User: A tryptophan sits amid the helical residues of this site, on the ubiquitin-like protease family domain of a Phaseolus angularis protein. What does a minibinder need there?

Target: MLNISIIQLWCMYMDTIVVDQGRSSMYGFVEPQTIQPSGNTLQNRQHYLQTWMDESKRDVYLVPYIDGSHWQMMVIIPKQCKIIWFCSLHRKMKNDLRTMLQGVIGKSRGQLVQILYPKVCNQQVDSWECGFYVMCWIKTIIRAVITDDWNERFKTTSPITEDTINQIRQEWTAYLLQRWS

Starting binder: MTVEEAVEALRQFFGDSPEVRRLIEEIARELRRAVRRRARSPEDEERLILRIMARNLRRLLRAEERAQAAQ

Expert: That is the target's W172. The binder's first and third helices lie against the helices around it and the target's N-terminus. Every structure and binding outcome here comes from a model, not from a measurement. Each mutant is compared with the baseline, the best design so far.

User: The binder's F13, in helix 1, nestles among the target's L2, I6, F132, M135, I168, R169 and W172, and makes a backbone hydrogen bond with R169. Will the target be bound less tightly after F13S?

Expert: Yes, far less tightly, the model predicts. It finds no reliable placement for this mutant. Small, polar serine presumably leaves a largely hydrophobic pocket empty.

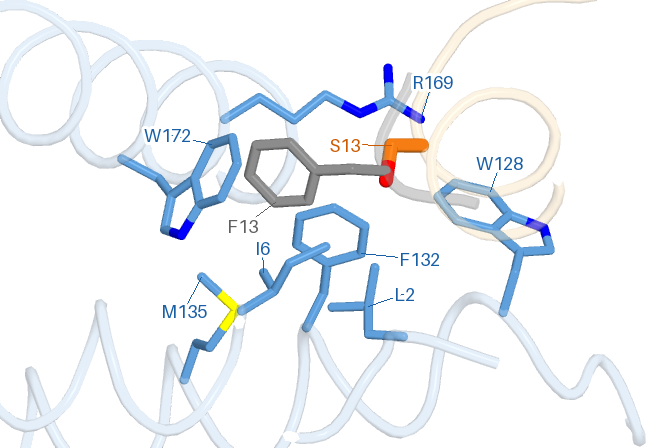
F13S near target L2, I6, F132, M135 and W172, with the old side chain gray, the new one orange and the target's residues blue. Dashes in these pictures mark polar contacts in a single prediction; the text follows the consensus of the predictions, so the two can differ.

User: The binder's loop residue F14 only grazes the target's R169 and T173. Which direction does affinity move with F14Y?

Expert: Downward, in the prediction. Tyrosine touches the target's W172 and hydrogen-bonds to T173. The binder's E64 also settles against R169, while its A54 loses L177. The added hydroxyl may fit awkwardly, but the contacts don't explain the decline.

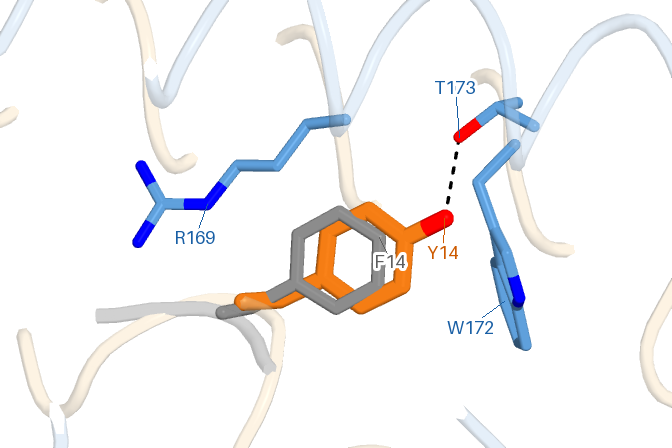
F14Y with target R169, W172 and T173.

User: Does F13L, changing the ring that sits between the target's I6, F132 and W172, hold on more tightly?

Expert: Seemingly not; its predicted grip loosens greatly, and no dependable complex emerges. Leucine is hydrophobic too, so the pocket probably also demands the size and flat shape of phenylalanine.

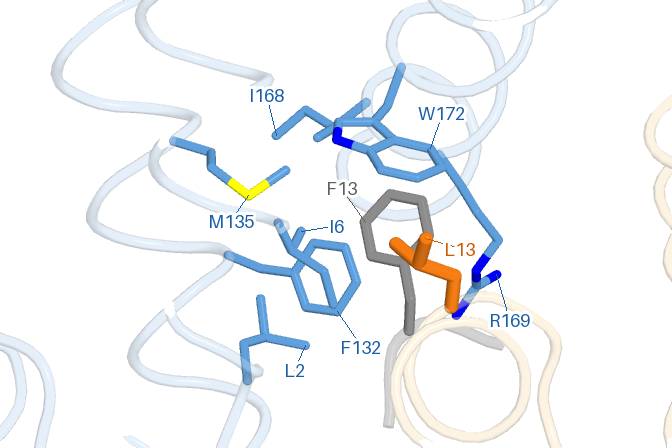
F13L among target L2, I6, F132, M135 and W172.

User: R55, in binder helix 3, just brushes the target's L177. Does R55Y reduce the hold?

Expert: Yes, the computed hold is much reduced, and the binder's position becomes uncertain. So faint an original contact doesn't account for that. Arginine may support the binder's own helix, or a rigid ring may be hard to accommodate here.

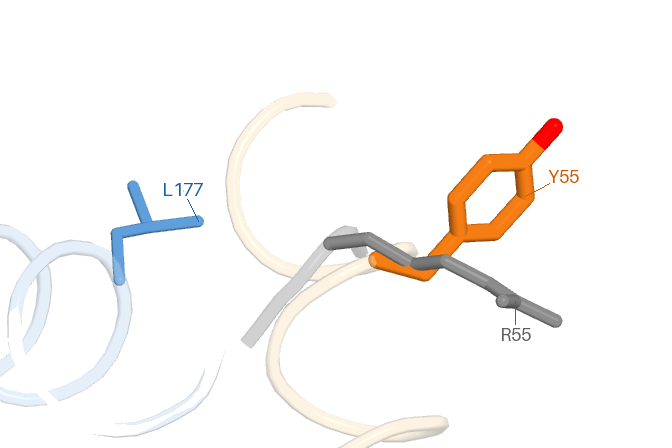
R55Y beside target L177.

User: On the same helix, A54 rests against the target's L176, L177 and W180. Will binding be less tight after A54E?

Expert: Yes, much less tight by prediction, with no trustworthy arrangement of the chains. Alanine's methyl lets the helix lie close to a nonpolar patch. Glutamate likely crowds that patch and buries a charge without a partner.

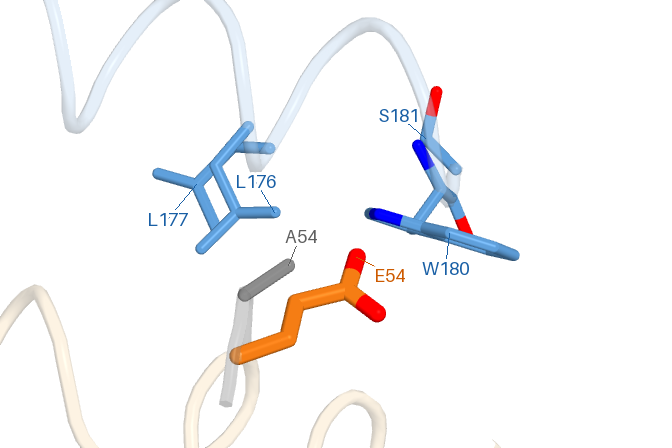
A54E with target L176, L177, W180 and S181.

User: A turn further along, the binder's L57 meets the target's W172, T173 and L176. Which way does L57M move affinity?

Expert: Steeply downward, according to the model. Methionine keeps those partners and adds L177, the binder's M53 reaches L176, and its E64 is no longer close to the like-charged E162. Those changes look favorable, so they don't explain the result. Leucine's compact, branched shape may simply fit better.

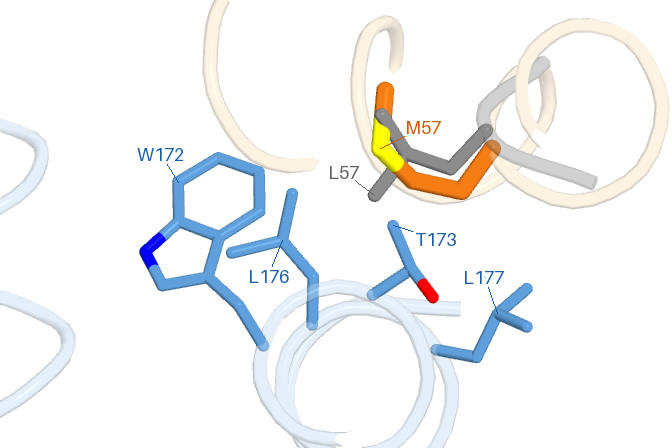
L57M against target W172, T173, L176 and L177.

User: Q12, in binder helix 1, hydrogen-bonds to the backbone of the target's M1 and N3 and leans on L2 and N3. Does Q12M hold on more tightly?

Expert: Seemingly not; the modelled grip loosens. Methionine touches the target's M1 and L2 but loses the hydrogen bonds. The binder's E5 gains a backbone hydrogen bond with N3, and its A54 loses L177. Exposed backbone on the target's N-terminal loop probably suits an amide better than a nonpolar chain.

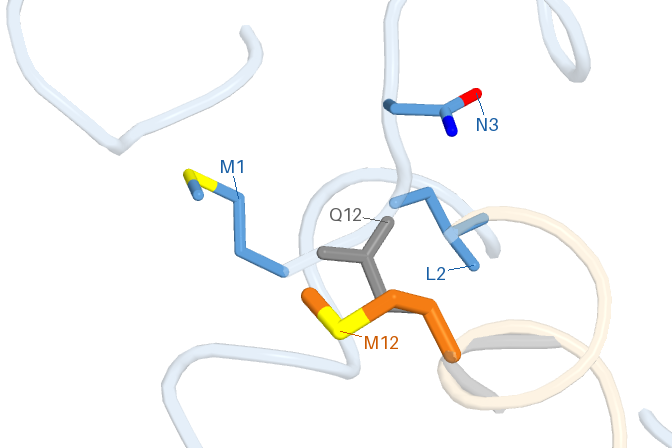
Q12M beside target M1, L2 and N3.

User: R47, in binder helix 3, has no lasting contact with the target. Does R47E reduce the hold?

Expert: No, the predicted hold becomes firmer. Glutamate hydrogen-bonds to the target's W180, and the binder's R51 now lies against that tryptophan. A carboxylate can accept a hydrogen bond from an indole NH, and it might also steady R51, a helical turn away. R47E joins the baseline.

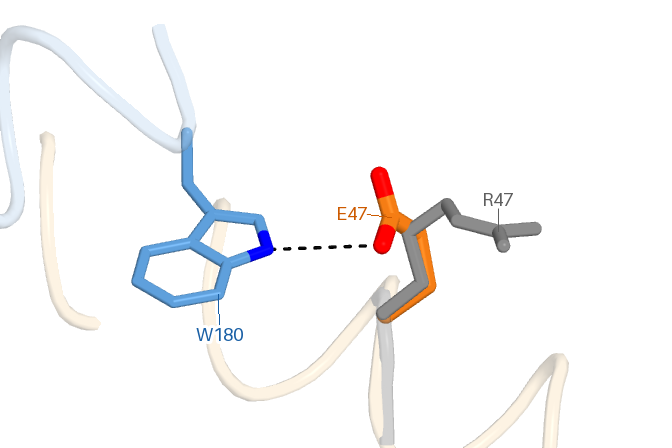
R47E next to target W180.

User: On that baseline, F13 still occupies the pocket lined by the target's I6, F132, I168 and W172. Will binding be less tight after F13Y?

Expert: Yes, it is expected to be far less tight, and the model cannot settle on a binding mode. Only a hydroxyl is added, which suggests that the pocket has neither room nor a polar partner for it.

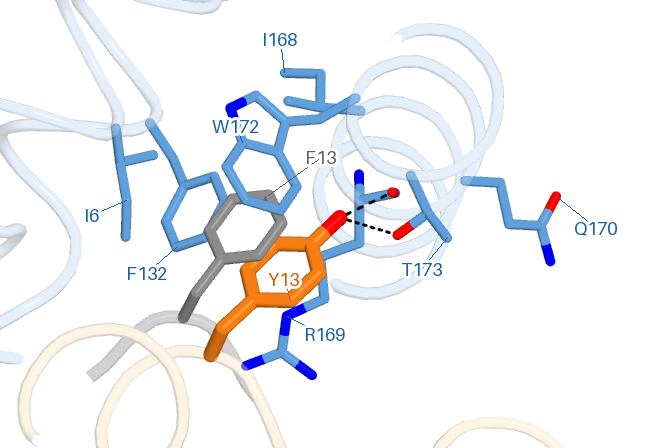
F13Y with target I6, F132, I168, R169 and W172.

User: Which direction does affinity move with F13W, at the same position among the target's L2, M135 and W172?

Expert: Sharply downward in the calculation, again without a credible complex. Indole is probably too bulky for a space that fits a single ring. Being aromatic doesn't appear to be enough.

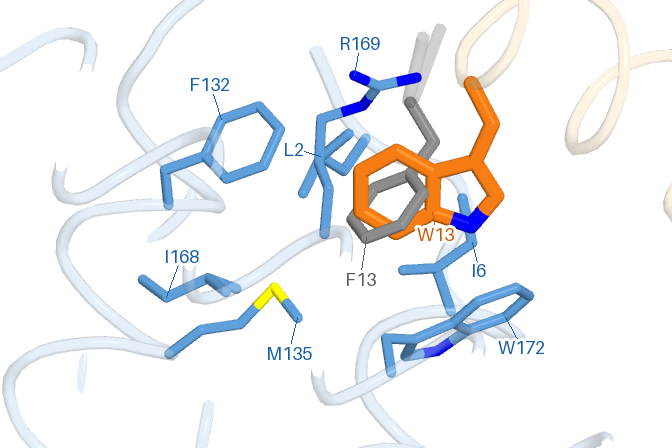
F13W among target L2, I6, F132, M135 and W172.

User: A9, a turn before F13 in the binder, touches the target's N3 and I6. Does the A9F variant hold on more tightly?

Expert: Seemingly not; its computed grip is far looser, and where it sits is unresolved. Helix 1 passes close to the target here, so a phenyl ring would plausibly push it away and unseat F13.

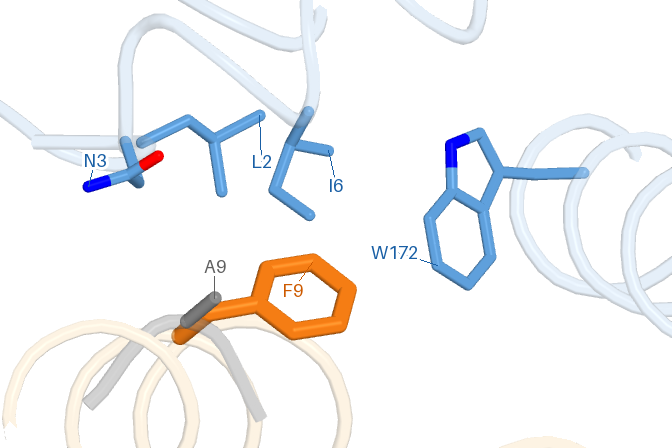
A9F near target L2, N3, I6 and W172.

User: In the present baseline, the binder's F14 lies against the target's R169. Does F14L reduce the hold?

Expert: Yes, the predicted hold is greatly reduced. Leucine makes no persistent target contact. The binder's F13 loses I168 and its backbone hydrogen bond with R169, and its A9 loses N3. New contacts from the binder's M1 and E5 to the target's N-terminal region evidently don't compensate. Together with F14Y, this suggests that an unmodified phenyl ring helps seat the neighboring F13.

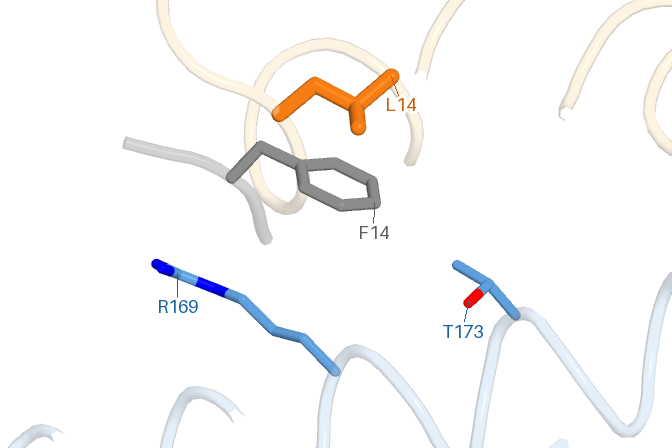
F14L with target R169 and T173.

User: Back to the binder's A9, against the target's N3 and I6. Will binding be less tight after A9G?

Expert: No, tighter, the model predicts. Glycine itself hardly meets N3 and I6. However, the binder's E5 gains a backbone hydrogen bond with N3, its Q12 touches M1 and its E64 rests on R169, although its A54 loses L177. Glycine usually costs helix stability, but removing the methyl may let the target's N-terminus draw closer, which also fits the A9F result. A9G is carried forward with R47E.

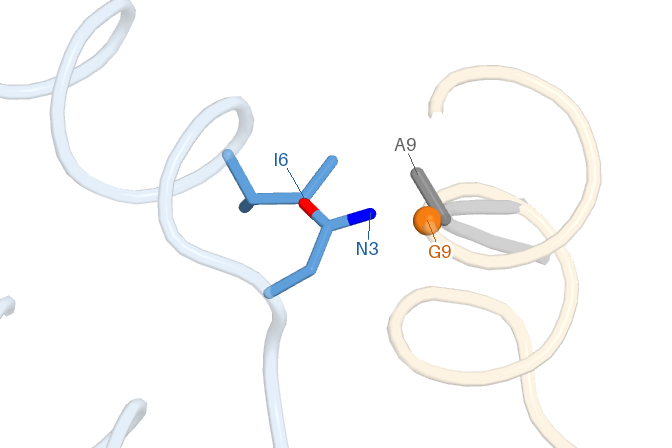
A9G beside target N3 and I6.

User: Q68, near the end of binder helix 3, hydrogen-bonds to the target's E162 and N166 and lies against E162. Which way does affinity move with Q68Y?

Expert: Nowhere much; predicted affinity stays about the same. Tyrosine still rests on E162 and exchanges the old hydrogen bonds for one to the target's D163. This polar edge seems to accept alternative partners. The baseline keeps Q68.

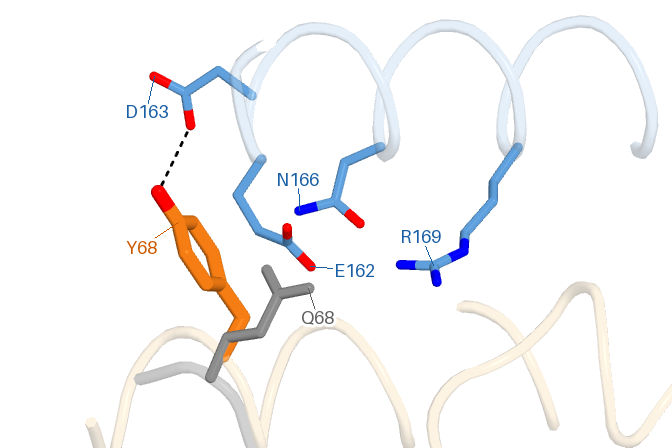
Q68Y with target E162, D163, N166 and R169.

User: Does F13I hold on more tightly? The ring it replaces reaches the target's M135 and I168 as well as L2, I6, F132, R169 and W172.

Expert: Seemingly not; the modelled grip loosens a great deal. Isoleucine keeps the other partners and the backbone hydrogen bond, but misses M135 and I168, and the binder's L61 loses R169. The shorter side chain apparently fills only part of the pocket.

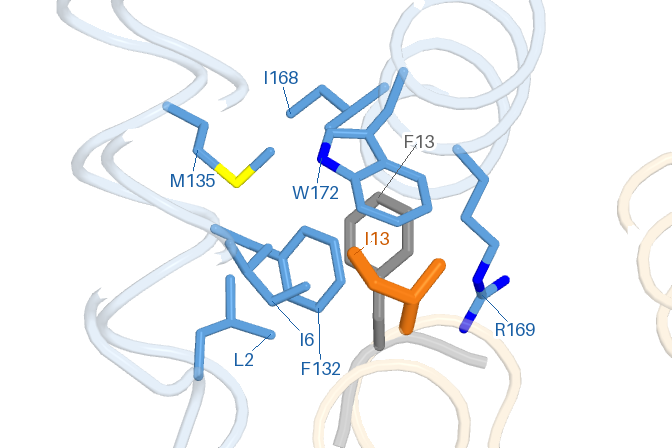
F13I among target I6, F132, M135, I168 and W172.

User: E64, in binder helix 3, lies against the target's R169 and forms a salt bridge with it. Does E64W reduce the hold?

Expert: Yes, the expected hold is much weaker. Tryptophan touches N166 and R169 but cannot form the salt bridge. The binder's F13 loses I168, L61 loses R169 and E65 loses its hydrogen bond to Q170, while A54 gains S181 and L57 gains L177. Lost charge pairing and added bulk probably both disturb the fit.

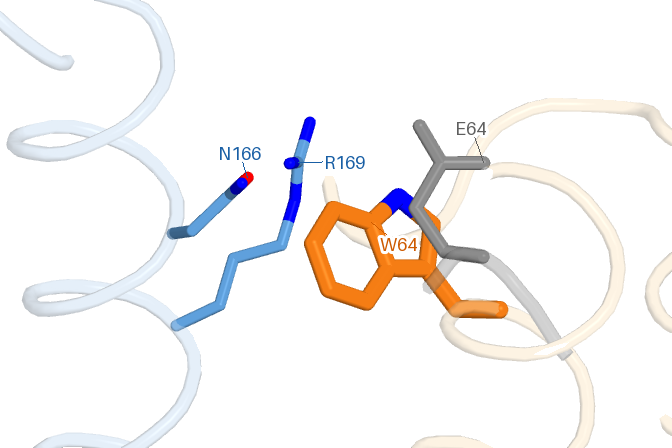
E64W beside target N166 and R169.

User: Will binding be less tight after L57F, where the binder's leucine contacts the target's W172, T173 and L176?

Expert: Yes, far less tight in the prediction. Phenylalanine keeps the same partners. The binder's F14 gains T173 and A54 regains L177, while R58 loses L177. As with L57M, the contacts explain little, and the likeliest inference is that this spot favors leucine's shape.

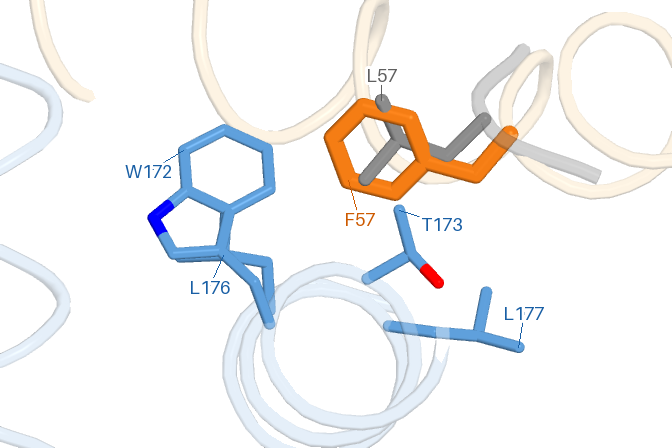
L57F against target W172, T173, L176 and L177.

User: Which design comes out best overall?

Expert: A9G+R47E, which is predicted to bind far better than the starting design, with a confidently modelled interface. The hydrogen bond from E47 to the target's W180 is not a steady feature of this complex, but the contact from the binder's R51 remains.

Final binder: MTVEEAVEGLRQFFGDSPEVRRLIEEIARELRRAVRRRARSPEDEEELILRIMARNLRRLLRAEERAQAAQ

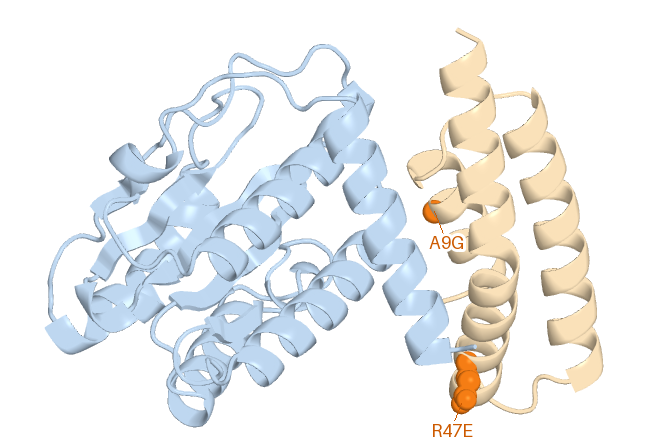
The whole final complex, with the target pale blue, the binder pale orange and the A9G and R47E positions as orange spheres.

User: So what does this target want from a binder?

Expert: Above all, the predictions favor phenylalanine at binder position 13, filling the pocket formed by the target's L2, I6, F132, M135, I168, R169 and W172. Smaller, larger and hydroxyl-bearing replacements all fare much worse. Beside it, they favor F14, a tiny residue at 9, preferably glycine, and the amide of Q12 for the target's N-terminal backbone.

Along binder helix 3, they favor a small, uncharged A54 against the target's L176 and W180, leucine at 57 against W172, T173 and L176, and an acidic E64 paired with R169. Glutamate is preferred to arginine at 47, near the target's W180, and R55 is worth keeping. The binder's L50, R51, R58, L61 and E65 also make contacts, but their preferences are untested. Position 68 takes glutamine or tyrosine about equally well.

The predictions discourage bulk where the helices approach the target closely, charge against the hydrophobic patch, and trading the polar partnerships of Q12 or E64 for nonpolar surface. Extra contacts alone are a poor guide, since several mutants gain them and still lose predicted affinity.